Researcher: The target is inorganic pyrophosphatase from an unclassified Butyrivibrio: MRKEHRDPDYSDIIGKLVNCKMDRPLGSTHPRFPQMVYPVNYGYVEGIFAGDGAEQDIYLLGINEPVEEYFGRVVAVYHRLNDNEDKWIVVPDGYEITEKEILDQISFQERFFEGELYM

The starting binder is a nanobody, numbered sequentially along its chain: QVQLVESGGGLVQAGGSLRLSCAASGSTALIYYMGWYRQAPGKERELVAAILSENGAKYYADSVKGRFTISRDNAKNTVYLQMNSLKPEDTAVYYCAAELKRTGEEYWGQGTQVTVSS

Predicted starting complex, target first:
Amino acid sequence: MRKEHRDPDYSDIIGKLVNCKMDRPLGSTHPRFPQMVYPVNYGYVEGIFAGDGAEQDIYLLGINEPVEEYFGRVVAVYHRLNDNEDKWIVVPDGYEITEKEILDQISFQERFFEGELYM
Amino acid sequence: QVQLVESGGGLVQAGGSLRLSCAASGSTALIYYMGWYRQAPGKERELVAAILSENGAKYYADSVKGRFTISRDNAKNTVYLQMNSLKPEDTAVYYCAAELKRTGEEYWGQGTQVTVSS
């Protein structure tokens, strides 16, 4: 008898409009690690908390300039299998993006983890 | 709040090896990097090695490159410093440190003594 596999359910998340704050705007570095440049806007959803008590991390795609805050739509979730962590994918409302485009843009960070994208 | 607990220090002959461990607990989801600093008597505390939590990027001081290796156990919020080819100049108290994303708040362990005899 095989163990039943249960995929996570993101139907309450995908399609949501959220207010995001960028703690790592596009092009930013940390003073101690100047070789690590963020190629996309990376931040969190204000007021939505993950199970560990931290606000939910997001990648903001489709904005090709640094921003500090953005109101956008969740179009996908990247589920990390290694540490069982979710990263939300946010774009401008109405912006169309493919799975390949998402995976290419987040690979700078996600290549170090095993994960699955849910759209 | 984050708590950091170091272990693995001790006395070793020059040319020997030690492995330090640092276990993080508490609000560990906010950790941006974990790293090792060291401080010898009469010297300033210096960054030895660091690893970023989000992507595993690693940084080393020039004085330890090729001899020390930092690594992380993703499941345990624990970082390790493998110290090989130790020299008397590596004698110091080694401190584990973490910096939180968003706030930049720093947390420090109590330190572990590494003594390298000639």
């Amino acid at each position: 008898m095989r163990k039943e596999h249960r995929d996570p359910d993101y139907s309450d998340i995908i399609g949501k409009l959220v207010n995001c704050k960028m703690d790592r705007p596009l092009g930013s570095t940390h003073p101690r690690f100047p070789q690590m440049v963020y190629p996309v806007n990376y931040g969190y959803v204000e007021g939505i908390f993950a199970g560990d008590g931290a606000e939910q991390d997001i990648y903001l795609l489709g904005i090709n300039e640094p921003v500090e805050e953005y109101f956008g739509r969740v179009v996908a979730v990247y589920h990390r299998l290694n540490d069982n962590e979710d990263k939300w994918i946010v774009v401008p409302d109405g912006y169309e993006i493919t799975e390949k485009e998402i995976l290419d843009q987040i690979s700078f960070q996600e290549r170090f983890f095993e994960g699955e994208l849910y759209m | 709040q984050v708590q950091l607990v170091e272990s693995g220090g001790g006395l070793v002959q020059a040319g020997g090896s030690l492995r330090l461990s640092c276990a993080a607990s508490g609000s560990t989801a906010l950790i941006y990097y974990m790293g090792w600093y060291r401080q010898a008597p009469g010297k300033e505390r210096e960054l030895v090695a660091a690893i970023l939590s989000e992507n595993g990027a690693k940084y080393y001081a020039d004085s330890v490159k090729g001899r020390f290796t930092i690594s992380r156990d993703n499941a345990k919020n624990t970082v390790y410093l493998q110290m090989n080819s130790l020299k008397p100049e590596d004698t110091a108290v080694y401190y584990c440190a973490a910096e939180l994303k968003r706030t930049g708040e720093e947390y420090w362990g109590q330190g572990t003594q590494v003594t390298v005899s000639s």

Modeller: All structures and binding outcomes here are model predictions, not laboratory measurements.

Researcher: The first trial is L30S/R102L. Binder L30 rests against target A54, while binder R102 meets target Y44 and forms salt bridges with D23 and D57. What happens?

Modeller: It ranks far lower than the start, which remains the baseline. No reliable pose emerges, but losing arginine's charge beside two aspartates is a plausible cost.

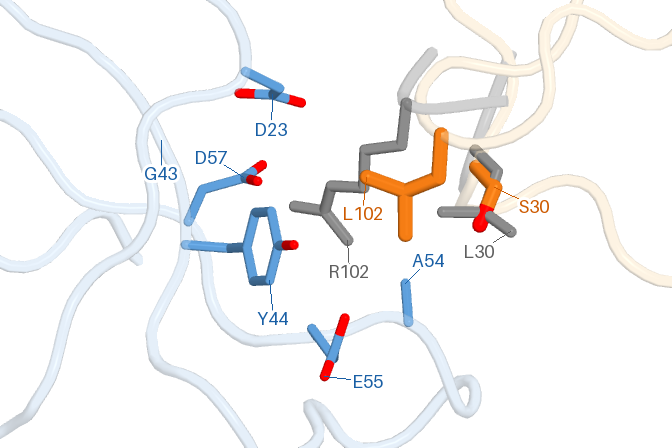
R102L and L30S near target D23, A54 and D57, with old side chains gray, new ones orange and target residues blue. In every panel, a dashed line is a polar contact in that particular model; the text follows the consensus of the predictions, so the two can differ.

Researcher: What about Y32L/Y59R/K101Y? Both binder tyrosines touch target F33, Y32 also meets target R24 and H30, and binder K101 pairs with target D57.

Modeller: These swaps are expected to hurt greatly. The binder's placement becomes uncertain; lost aromatic packing or the lost charge pair could be responsible.

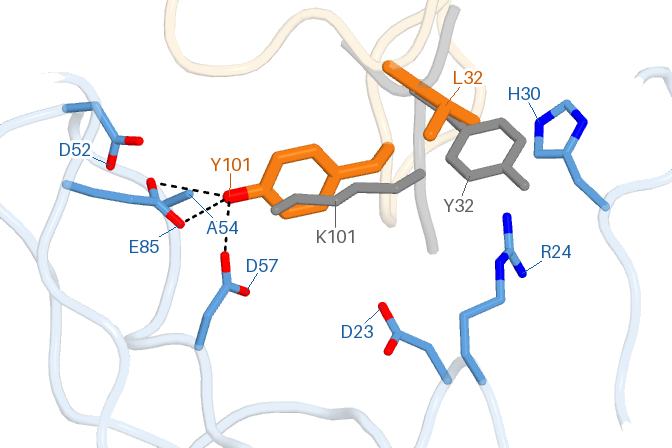
Y32L and K101Y with target R24, H30 and D57.

Researcher: And Y32W/S53I/E54D? Binder Y32 lies against target R24, H30 and F33, and binder S53 grazes target F113. Binder E54 hydrogen-bonds to target Y42 and pairs with R80 and K87.

Modeller: It is inferior by the score, with no dependable pose. Tryptophan may be too bulky or aspartate too short.

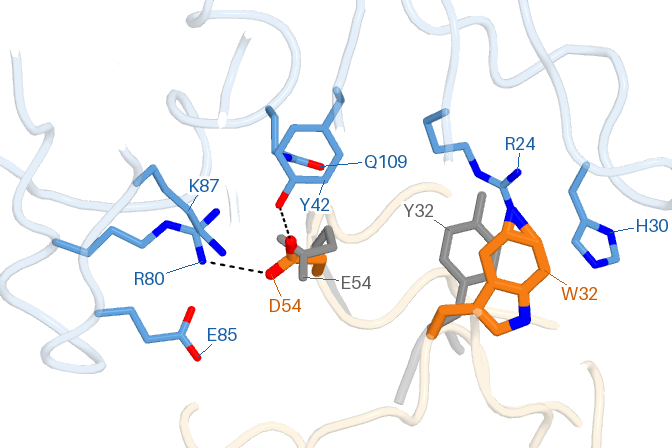
E54D and Y32W with target R24, Y42, R80 and K87.

Researcher: L52V/K101Y/R102I alters a leucine touching target F33 and M36, plus both CDR3 residues that pair with target D57. How does it fare?

Modeller: It is much less likely to bind, by the model, which cannot place it confidently. Removing two positive charges facing an acidic patch may explain that.

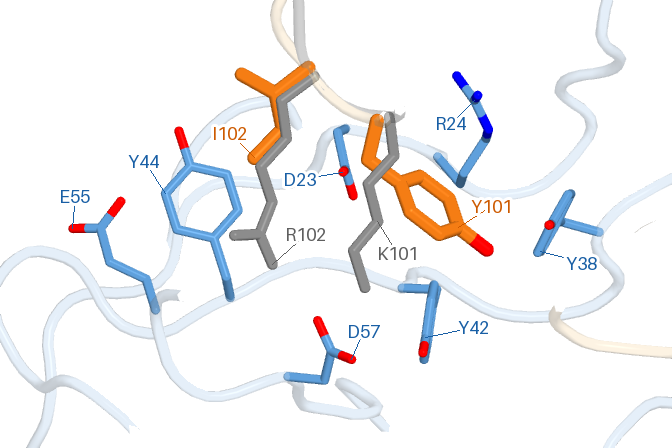
R102I and K101Y laid onto the earlier pose, near target D23, Y44 and D57.

Researcher: What does S53I do alone, given that the serine only brushes target F113?

Modeller: It is predicted to be beneficial and becomes the baseline. Isoleucine makes no consistent target contact, so the contacts don't explain the gain. It does suggest that its companions caused the earlier loss.

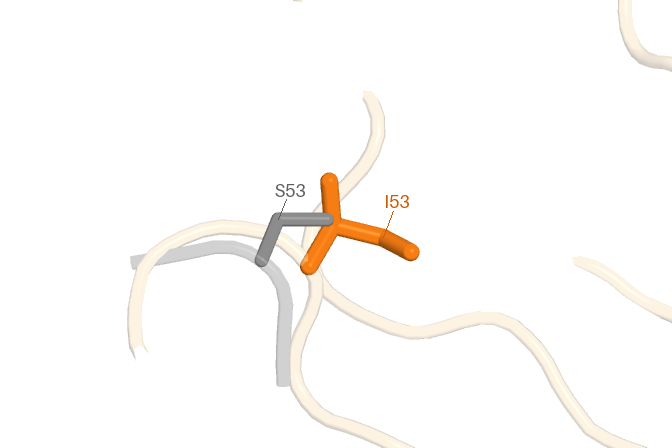
S53I, with no target residue close enough to draw.

Researcher: Next is E54Q. The glutamate bonds to target Y42, R80 and K87, but also sits near the target's acidic D57 and E85.

Modeller: That ranks lower. Glutamine only skims target R80, K87 and F113, suggesting that the salt bridges outweigh any repulsion.

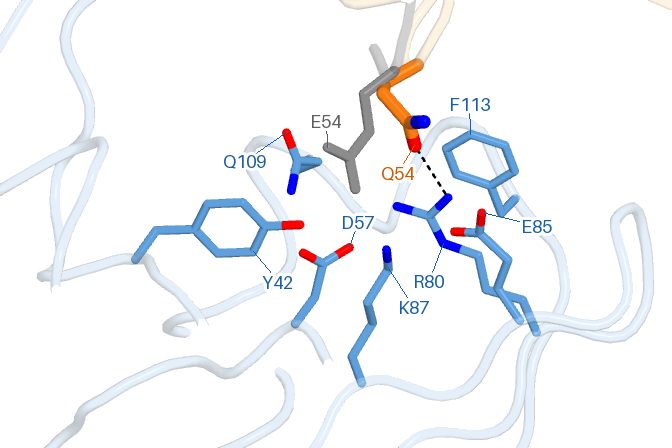
E54Q among target Y42, R80, K87 and F113.

Researcher: And Y33N/L52A/E54Q? Besides that glutamate, it replaces binder Y33, which contacts target H30, R32 and F33, and binder L52, which leans on target F33.

Modeller: The combination is predicted to be strongly deleterious. No pose is trustworthy, though E54Q is a suspect, having ranked lower alone.

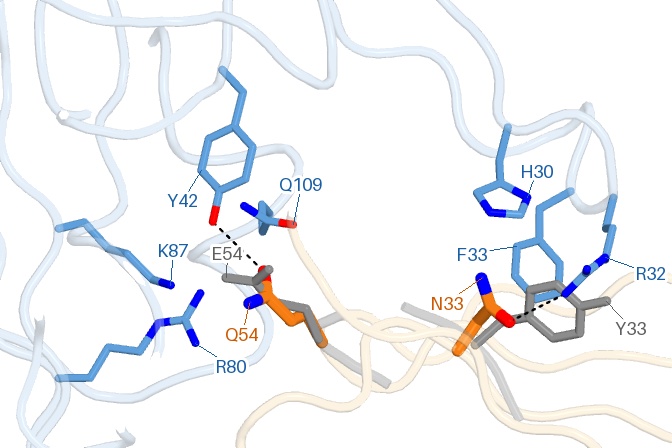
E54Q and Y33N with target R32, F33, R80 and K87.

Researcher: What about A29N/Y33N/L52A? Binder A29 touches target D52, and the other two again sit against target F33.

Modeller: This ranks far higher and joins S53I in the baseline. Binder N29 makes a backbone hydrogen bond with target D52 and reaches E85. Binder N33 keeps the hydrogen bond to target R32, and both it and A52 still touch target F33. Binder N55 gains a bond to target Y38 while leaving F112. Smaller side chains may let the loops settle closer, but no single swap can be credited.

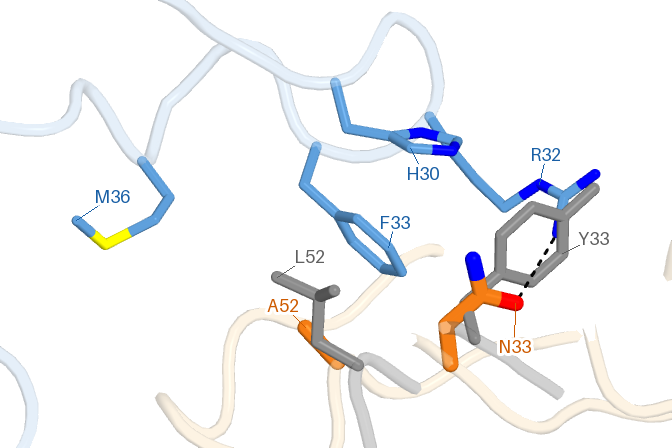
Y33N and L52A with target H30, R32, F33 and M36.

Researcher: Then comes N33M/E99N. Binder N33 hydrogen-bonds to target R32, and binder E99 engages both target H30 and R32.

Modeller: It is far inferior by the score, without a clear pose. Both swaps probably weaken the polar network around target R32.

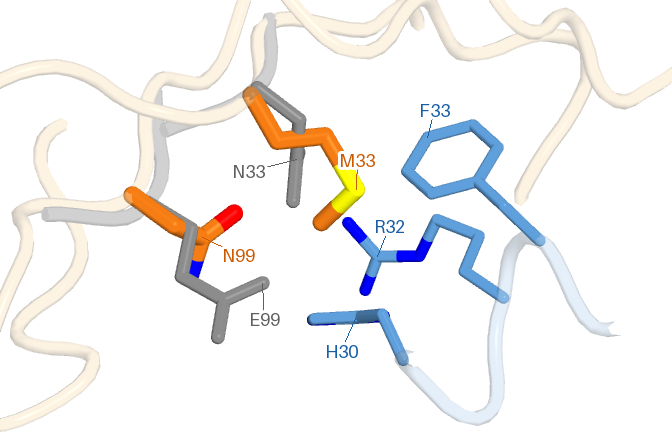
N33M and E99N laid onto the earlier pose, beside target H30, R32 and F33.

Researcher: How about L30M/Y32M/A50N? The leucine touches target A54, the tyrosine target R24, H30 and Y38, and the alanine target R32 and F33.

Modeller: These are expected to hurt badly. The model finds no convincing arrangement, so contacts cannot identify the cause.

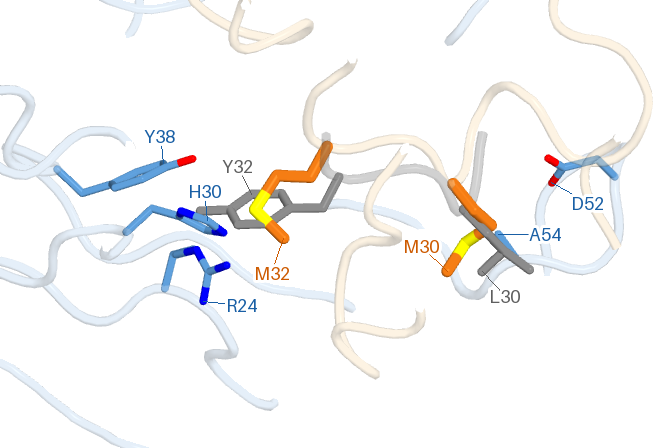
Y32M and L30M with target R24, H30, Y38 and A54.

Researcher: And L30A/Y32E, replacing the same leucine by target A54 and tyrosine by target R24, H30 and Y38?

Modeller: The pair is superior by the score and is carried forward. Binder E32 forms a salt bridge with target R24 and still touches H30, while binder A30 makes only glancing contact. Binder N33 gains a hydrogen bond to target H30. The new charge pair is a likely contributor, though neither swap appears alone.

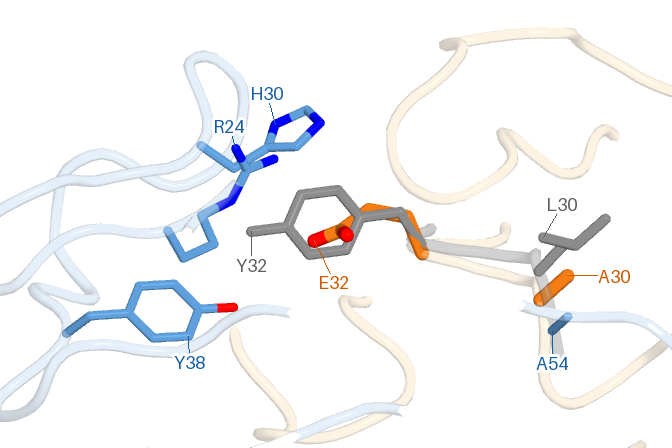
Y32E and L30A with target R24, H30, Y38 and A54.

Researcher: Next is E54A/G56L/K58R. The glutamate holds target Y42, R80 and K87, the glycine grazes target F112, and the lysine has a backbone hydrogen bond with target Q35.

Modeller: It ranks far below the baseline. Binder L56 packs against target F112 and F113, and binder R58 keeps the backbone bond, but binder A54 manages only a backbone bond with target R80. The added packing apparently cannot replace the salt bridges.

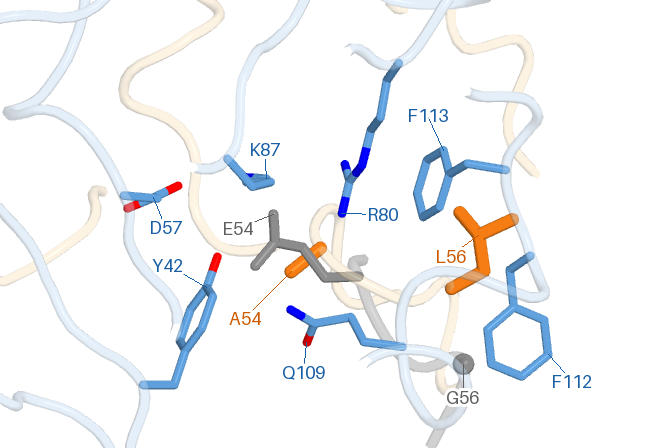
E54A and G56L with target R80, K87, F112 and F113.

Researcher: What of E54S alone, at that same site by target Y42, R80 and K87?

Modeller: By the model, it is far less likely to bind, and its pose is unresolved. Serine presumably lacks both the reach and the charge.

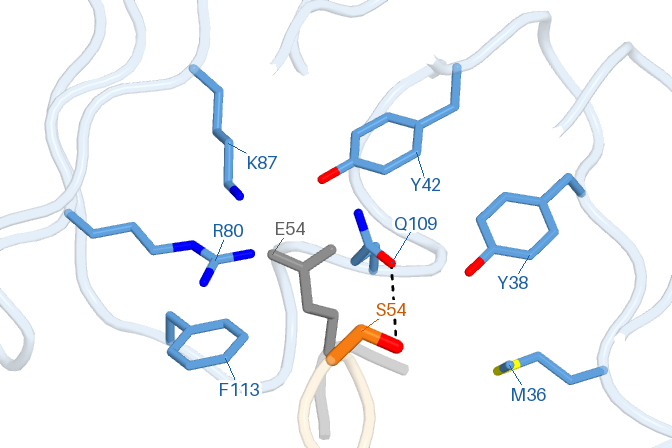
E54S with target Y42, R80 and K87.

Researcher: And N55V? The asparagine touches target M36 and hydrogen-bonds to Y38 and Q109.

Modeller: It is predicted to be highly deleterious. Valine packs among target M36, Y38, F108 and Q109, but its side chain cannot hydrogen-bond. Binder N33 and Y37 also lose their bonds to target R32, so the asparagine may help position the wider interface.

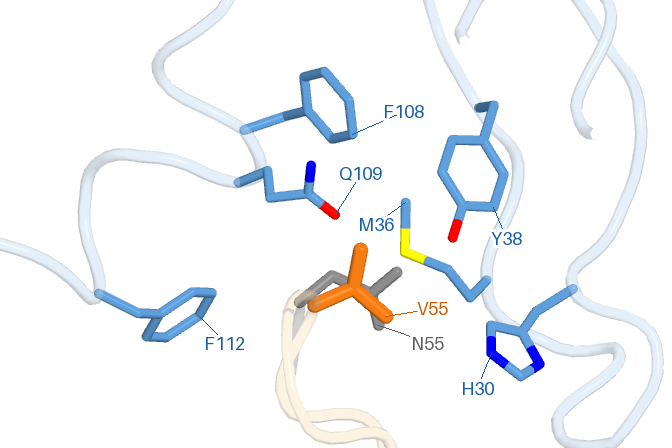
N55V with target M36, Y38, F108 and Q109.

Researcher: How does S27T/E99D do? Binder S27 bonds to the backbone of target D52, and binder E99 to target H30 and R32.

Modeller: It ranks much lower. Binder T27 merely touches target D52, and binder N29 loses its backbone bond there. Binder D99 keeps the salt bridge to target R32 but misses H30, perhaps because it is shorter. Even conservative swaps can upset hydrogen-bond geometry.

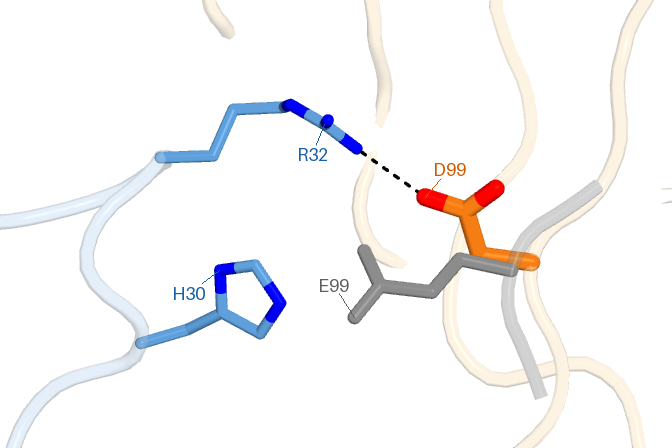
E99D with target H30 and R32.

Researcher: What about I51V/E54W/G56I? The isoleucine and glycine lightly touch target F33 and F112 respectively, and the glutamate pairs with target R80 and K87.

Modeller: This is expected to hurt considerably. Binder W54 lies against a largely hydrophobic target patch including M36, F108 and F112, and binder I56 also meets F112. The salt bridges to target R80 and K87 are gone, and again packing seems a poor substitute.

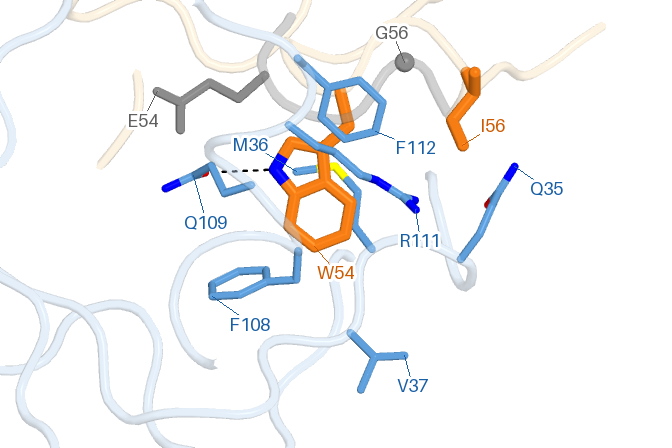
E54W and G56I, with the old binder laid onto the new pose, near target M36, F108, Q109 and F112.

Researcher: Which design is best overall?

Modeller: The one carrying A29N/L30A/Y32E/Y33N/L52A/S53I, which ranks far above the start and has a confidently predicted interface: QVQLVESGGGLVQAGGSLRLSCAASGSTNAIENMGWYRQAPGKERELVAAIAIENGAKYYADSVKGRFTISRDNAKNTVYLQMNSLKPEDTAVYYCAAELKRTGEEYWGQGTQVTVSS

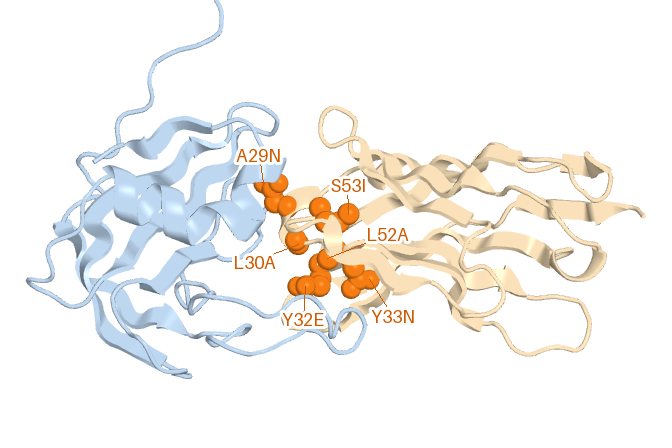
The final complex, with the target pale blue, the binder pale orange and side chains that differ from the start as orange spheres.

Researcher: What does this target want from a binder?

Modeller: The predictions favor matched charges: binder E54 against target R80 and K87, binder E32 against target R24, binder E99 and E106 against target R32, and binder K101 and R102 at the target's acidic patch around D57. They also favor hydrogen-bonding asparagines at binder positions 29, 33 and 55, with small A50 and A52 and aromatic Y59 around target F33. Isoleucine is preferred to serine at binder position 53, for unclear reasons.

The evidence is clearest for binder positions 53, 54 and 55, where single swaps isolate the effect; the rest comes from combined swaps or modelled contacts alone. The predictions argue against shortening or neutralizing binder E54, and against trading salt bridges or hydrogen bonds for hydrophobic bulk, even when that adds contact.